Nanobody substitutions against a disulfide isomerase/thiol-disulfide oxidase

The target is a disulfide isomerase/thiol-disulfide oxidase from Gammaproteobacteria, possibly a single domain of it.

Target sequence: MWQKMEKASWILDGKKDAPVVLYVFADPFCPYCKQFWQQARPWVESGKVQLRTLLVGVIKPESPATAAAILAAKDPAKTWHDYEASAGKMKLEVPAFIPRRR

Starting nanobody, numbered sequentially along the chain: QVQLVESGGGLVQAGGSLRLSCAASGFTISVWRMEWYRQAPGKEREGVALISPDGHGTRYADSVKGRFTISRDNAKNTVYLQMNSLKPEDTAVYYCNVLRPASPFLIIRYWGQGTQVTVSA

In silico complex, binder last:
Amino acid sequence: MWQKMEKASWILDGKKDAPVVLYVFADPFCPYCKQFWQQARPWVESGKVQLRTLLVGVIKPESPATAAAILAAKDPAKTWHDYEASAGKMKLEVPAFIPRRR
Amino acid sequence: QVQLVESGGGLVQAGGSLRLSCAASGFTISVWRMEWYRQAPGKEREGVALISPDGHGTRYADSVKGRFTISRDNAKNTVYLQMNSLKPEDTAVYYCNVLRPASPFLIIRYWGQGTQVTVSA
């Protein structure tokens, strides 16, 4: 537990030295997560808050494959950012296999 | 506004002692586990000690066990780290922090600004 969250496969959003670090367990289809993400933008952009997003697949049958597609992207942080900025409307390319990075 | 402010750092010779304080404001520490971390130059932050809300549960990194003691004074909203038998390897910036679950999907970690501890040979 003590160091376990620091070793998890999270997506970084914000400055590494931000005084407040938020660990967010986000499903790609979670509307509250999208609202939270939008409300956090001024704090993240100012350097006061860093988000560490752990993608989960619990809301829809498509959630695990969608989370895997984001993590498998060339730039997962940019892909997640663009996905959330689009309110989840951005199309994702799902690979023929799911990478084992999770 | 949640804030943690560390103090008590400084320069000390090997074998010496220091006591660090972490003053909390914007929340009451009495219901939260409190933690000390440190970061040496070029290294990642590492856990040093933690203490349960009631003060009876403590845990230490192996490298400081027997030399460092974490304590808390809930009435003063303050956490302490007593550091004895200091070694040059203990040189680092020391941070206190708190990890607060805010919902089933959100955990917030608040960091202080840190206090420098330098142990000379």

However plausible they look, all structures and binding effects described here are computed predictions, not measurements.

1. What does Y110L, in the binder's CDR3, do to binding? Prediction: It is predicted to be harmless, with no clear gain, so the parent stays. Y110 packs against target V20, whereas leucine only grazes V20 and P19, and binder W111 stops packing on P19. These contacts appear to have some slack.

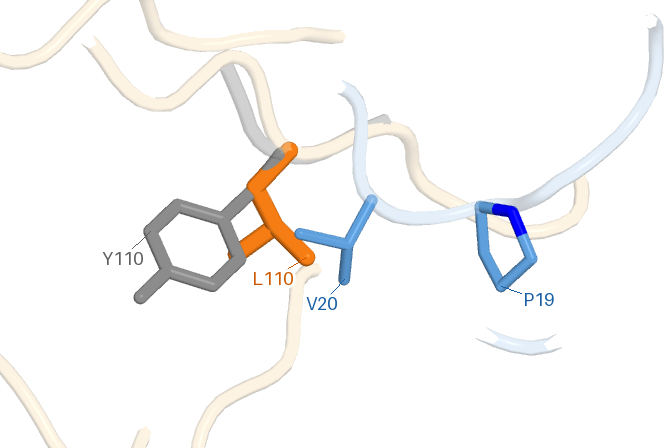
Y110L beside target P19 and V20, with the old side chain gray, the new one orange and target residues blue. These views use one predicted model apiece and draw its polar contacts as dashes; the text counts only contacts that most of the models share.

2. How does F105N, also in CDR3, compare with the parent? Prediction: It is a poorer predicted binder and is dropped. F105 lies against target F25, and their backbones hydrogen-bond. With asparagine, no reliable binding pose emerges. A small polar amide is probably a poor stand-in for an aromatic ring beside this hydrophobic surface.

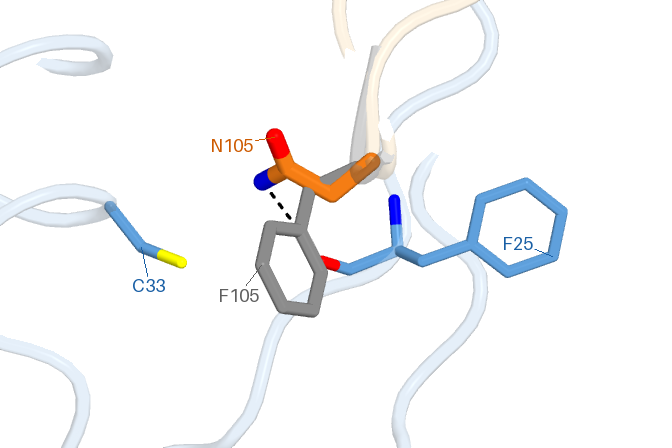
F105N with target F25 and C33.

3. What follows from A49I in the binder's framework? Prediction: The substitution is predicted to be helpful, and this variant becomes the parent. Alanine and isoleucine both just brush target W2, but the backbone of binder G47 gains a hydrogen bond to target Q3. The larger side chain may act indirectly, by adjusting the neighboring framework.

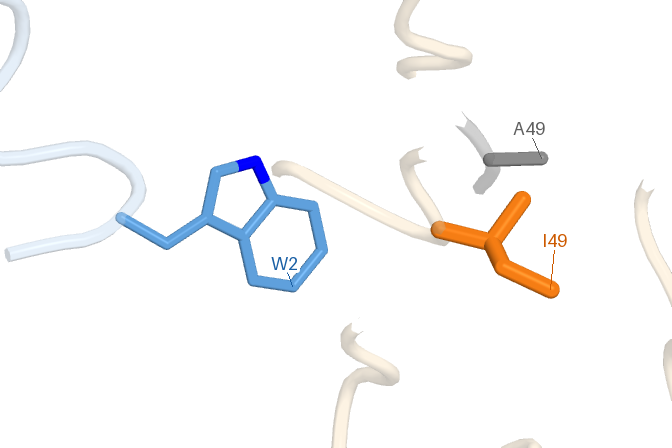
A49I with target W2.

4. What is the effect of L99F in CDR3? Prediction: It is predicted to be highly damaging and is discarded. L99 packs against Y23 on a target strand, while the phenylalanine variant cannot be placed with confidence. Both residues are hydrophobic, so the likelier problem is that a broad, rigid ring does not fit where leucine does.

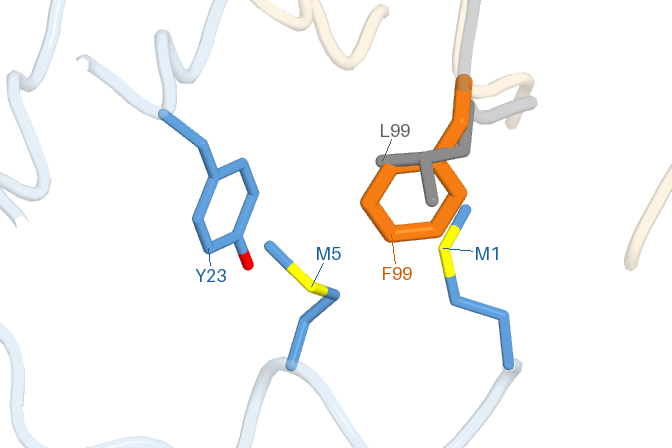
L99F with target M1, M5 and Y23.

5. How does the framework substitution V48W fare? Prediction: This variant is a far poorer predicted binder, so valine stays. V48 makes only glancing contact with target W2, and tryptophan leaves the pose uncertain. So slight a contact does not explain the loss. Position 48 usually faces a nanobody's core, where valine's particular shape may support the binding surface.

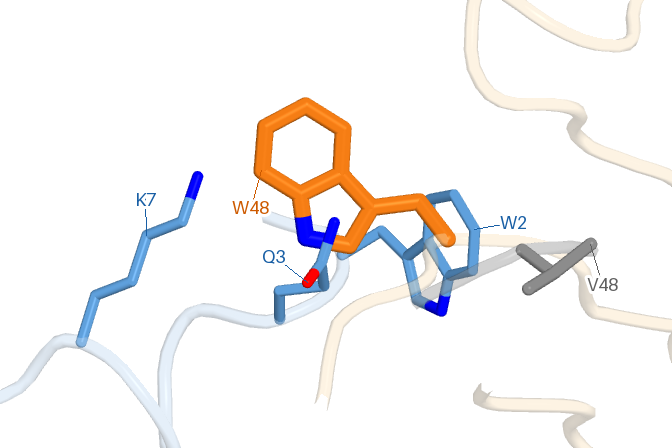
V48W laid onto the parent's pose, with target W2, Q3 and K7.

6. What happens with L106F in CDR3? Prediction: It is predicted to weaken binding sharply and is not kept. L106 packs against both L22 on the target's strand and F36 on a helix. Phenylalanine yields no dependable arrangement of the complex, suggesting that the space between them suits leucine's smaller, branched side chain.

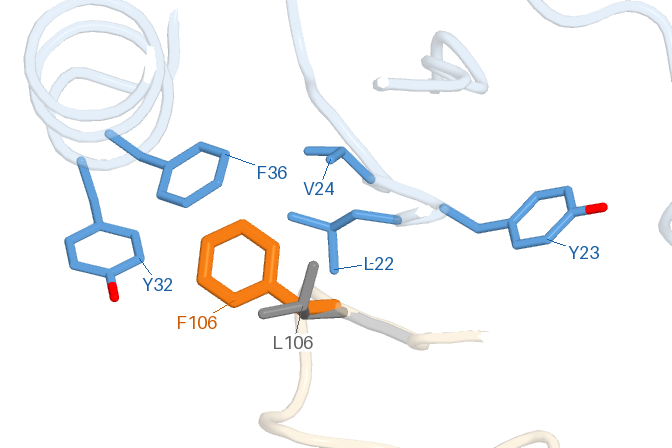
L106F with target L22, Y23, V24, Y32 and F36.

7. Does I108M, in CDR3, change predicted binding? Prediction: Yes, it is predicted to be very harmful, and the parent stands. I108 rests against target L22, but with methionine the model settles on no convincing pose. Isoleucine branches next to the backbone, which favors an extended strand, and methionine may lack both that preference and the necessary packing shape.

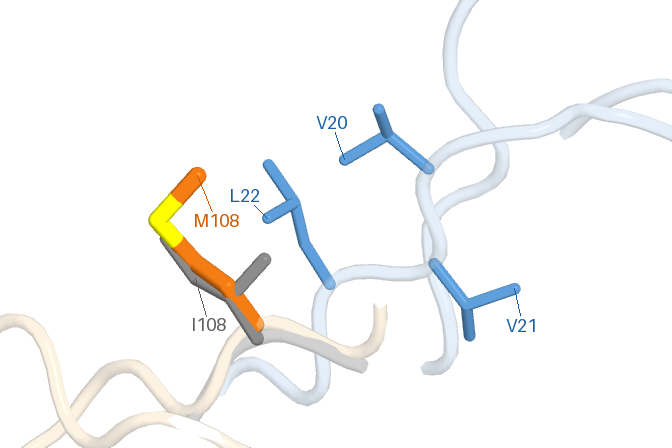
I108M with target V20, V21 and L22.

8. How does the framework respond to I49M? Prediction: The substitution is predicted to be tolerated but offers no clear advantage, so I49 remains. Methionine, like isoleucine, only skims target W2. This position seems to accept either sizeable hydrophobic side chain, perhaps because neither has to fit closely against the target.

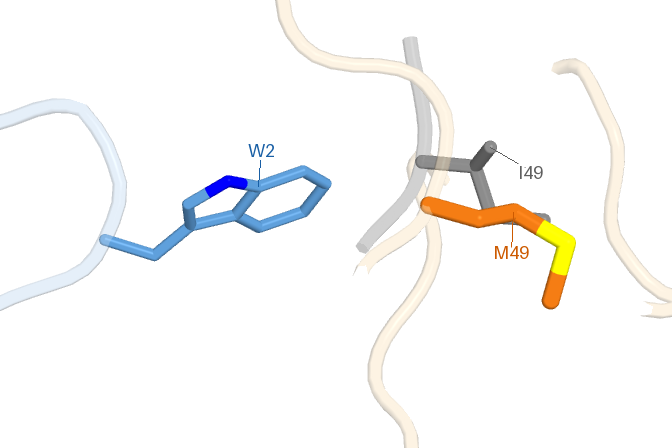
I49M with target W2.

9. What comes of E46D in the framework? Prediction: It is predicted to strengthen binding and joins A49I in the new parent. E46 hardly reaches target Q3, whereas D46 forms a salt bridge with target K7. The charge is unchanged, so the gain plausibly comes from the shorter side chain holding its carboxylate in a better place for the lysine.

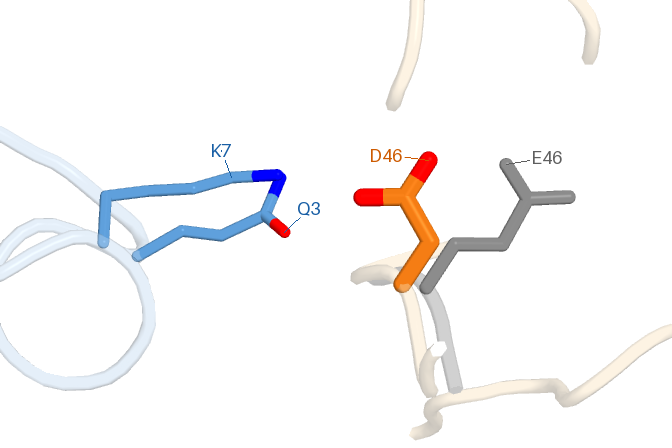
E46D with target Q3 and K7.

10. How does I107R, in CDR3, affect the design? Prediction: The variant is a much poorer predicted binder and is set aside. I107 pairs its backbone with target Y23 and packs its side chain against F25. With arginine, the binder's placement becomes unreliable. A long, charged side chain is probably ill suited to this hydrophobic spot.

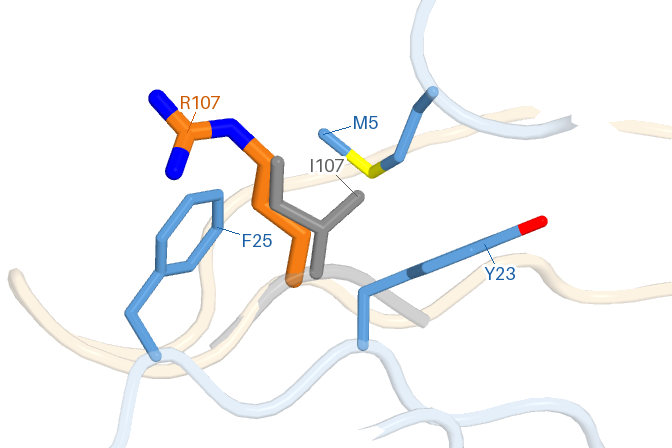
I107R with target M5, Y23 and F25.

11. What does V48S do in the framework? Prediction: It is predicted to be severely damaging, and valine is retained. The parent's faint contact with target W2 gives way to a complex with no trustworthy pose. Since small, polar serine and bulky tryptophan both fare badly, excess size cannot be the whole story. The framework may need a compact hydrophobic residue here.

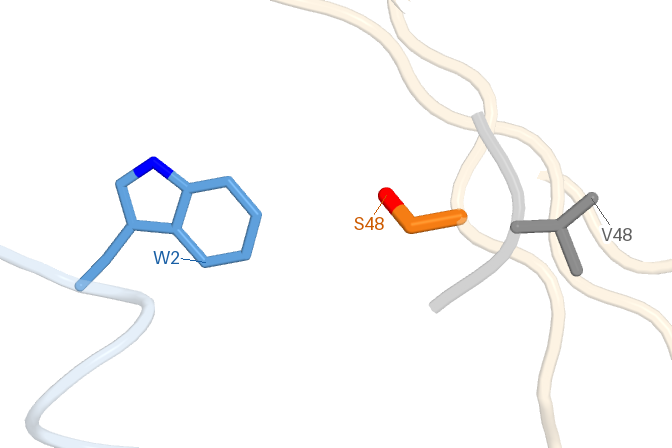
V48S with target W2.

12. What is the result of I108L in CDR3? Prediction: Binding is predicted to weaken greatly, so the parent is unchanged. Isoleucine packs on target L22, while its isomer leucine gives no well-defined binding mode. Together with I108M, this suggests that size and hydrophobicity are not enough, and that the position of the branch matters.

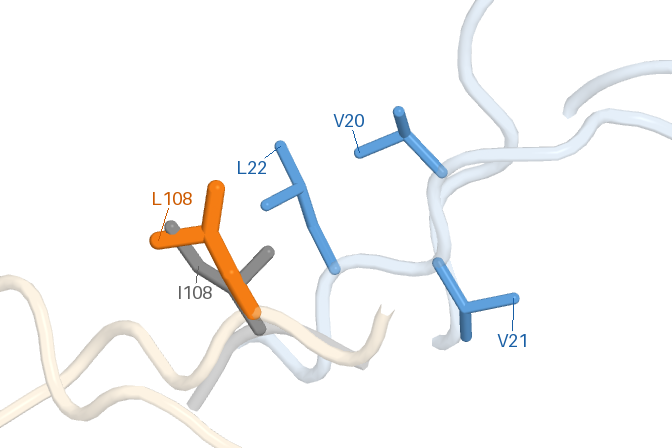
I108L with target V20, V21 and L22.

13. How does G47I, in the framework, compare? Prediction: It is predicted to be harmful and is not carried forward. The backbone of G47 hydrogen-bonds to target Q3, and isoleucine trades that bond for packing on W2. Elsewhere, binder R109 gains a hydrogen bond to target Y23, but binder Y37 loses its packing on target E6. The added bulk may shift the target's N-terminal segment at a net cost.

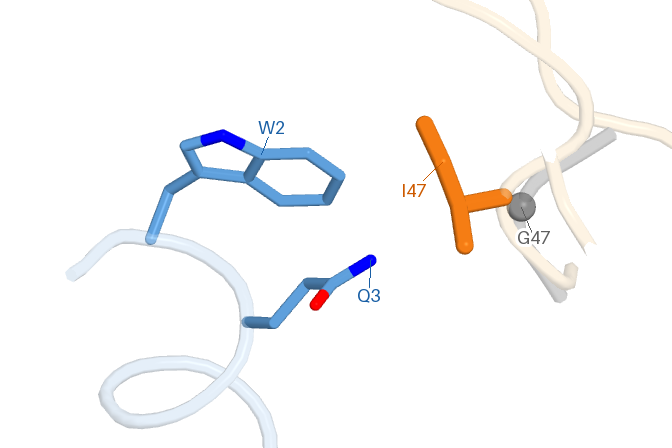
G47I with target W2 and Q3.

14. What does F105W do in CDR3? Prediction: It is predicted to be advantageous and enters the parent alongside E46D/A49I. Tryptophan keeps the backbone hydrogen bond with target F25 and adds packing against Y32 on a target helix. The larger ring system apparently reaches further than phenylalanine, a preference for aromatic surface that also fits the F105N result.

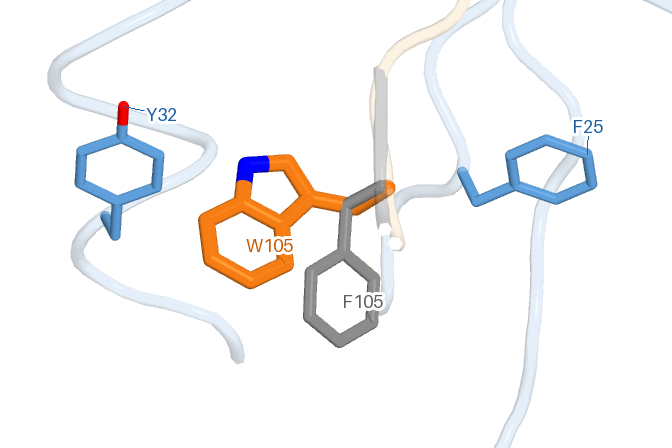
F105W with target F25 and Y32.

15. How does the current parent respond to V48F in its framework? Prediction: The variant is a far poorer predicted binder and is dropped. Valine's light touch on target W2 disappears, and phenylalanine makes no consistent target contact. Binder Y37 also loses its packing on target E6, G47 its hydrogen bond to Q3, and R59 its packing on W2. These losses support the idea that V48 helps position the surrounding binding surface.

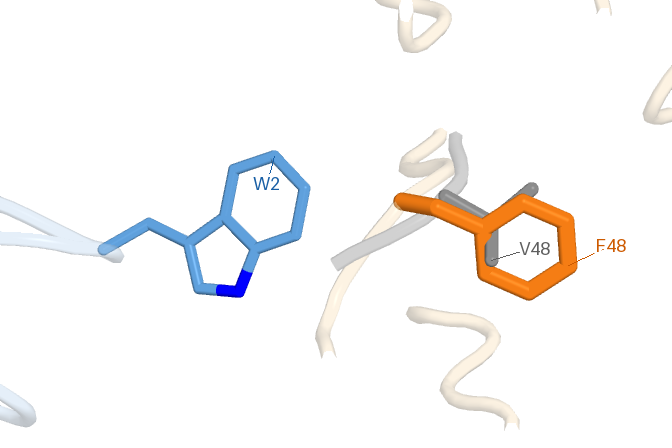
V48F with target W2.

16. What does I107R do in CDR3 now that W105 is present? Prediction: It is again predicted to be harmful, though less severely, and I107 stays. Arginine keeps both the backbone hydrogen bond to target Y23 and the packing on F25, while binder W111 stops packing on target P19. Y110L loses that same contact at no clear predicted cost, so the contacts do not fully explain this outcome. Placing a charge against a hydrophobic surface remains a plausible cause.

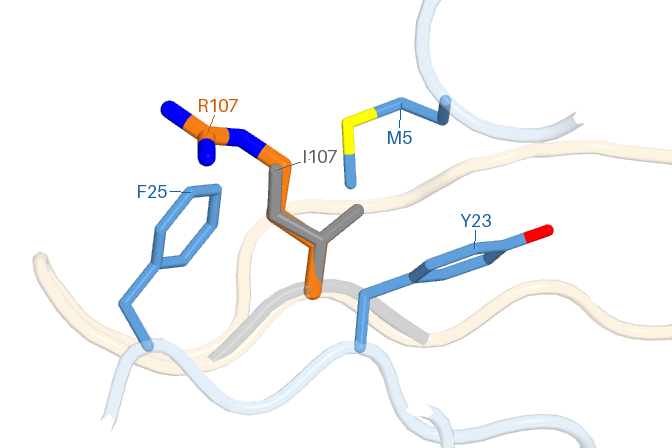
I107R with target M5, Y23 and F25.

The best design overall is E46D/A49I/F105W, a far better predicted binder than the starting nanobody, with a confidently modelled interface.

Final sequence: QVQLVESGGGLVQAGGSLRLSCAASGFTISVWRMEWYRQAPGKERDGVILISPDGHGTRYADSVKGRFTISRDNAKNTVYLQMNSLKPEDTAVYYCNVLRPASPWLIIRYWGQGTQVTVSA

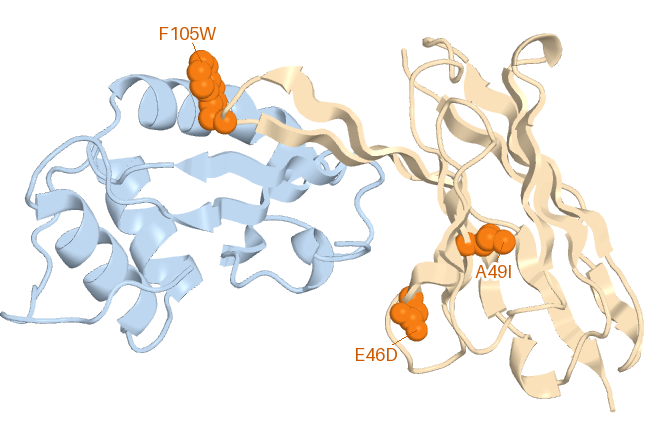
The whole final complex, with the target pale blue, the binder pale orange and the side chains that differ from the start as orange spheres.

For this target, the predictions favor a binder that runs an extended segment alongside the strand from V20 to F25. Binder W105, I107, R109 and W111 make backbone hydrogen bonds with target F25, Y23, V21 and P19, respectively. The side chains around this pairing matter too: a large aromatic at 105 to reach target Y32, leucine at 99 against Y23, leucine at 106 against L22 and F36, and isoleucines at 107 and 108 against F25 and L22. Position 110, over target V20, accepts tyrosine or leucine.

Near the target's N terminus, binder L50 and R59 pack on W2, Y37 packs on Q3 and E6, and R109 forms a salt bridge with E6. Here the predictions favor aspartate at binder position 46, within reach of target K7, glycine at 47, valine at 48, and isoleucine or methionine at 49. They argue against replacing V48, adding bulk at 47, putting phenylalanine at 99 or 106, placing asparagine at 105 or arginine at 107, and exchanging I108 even for leucine or methionine.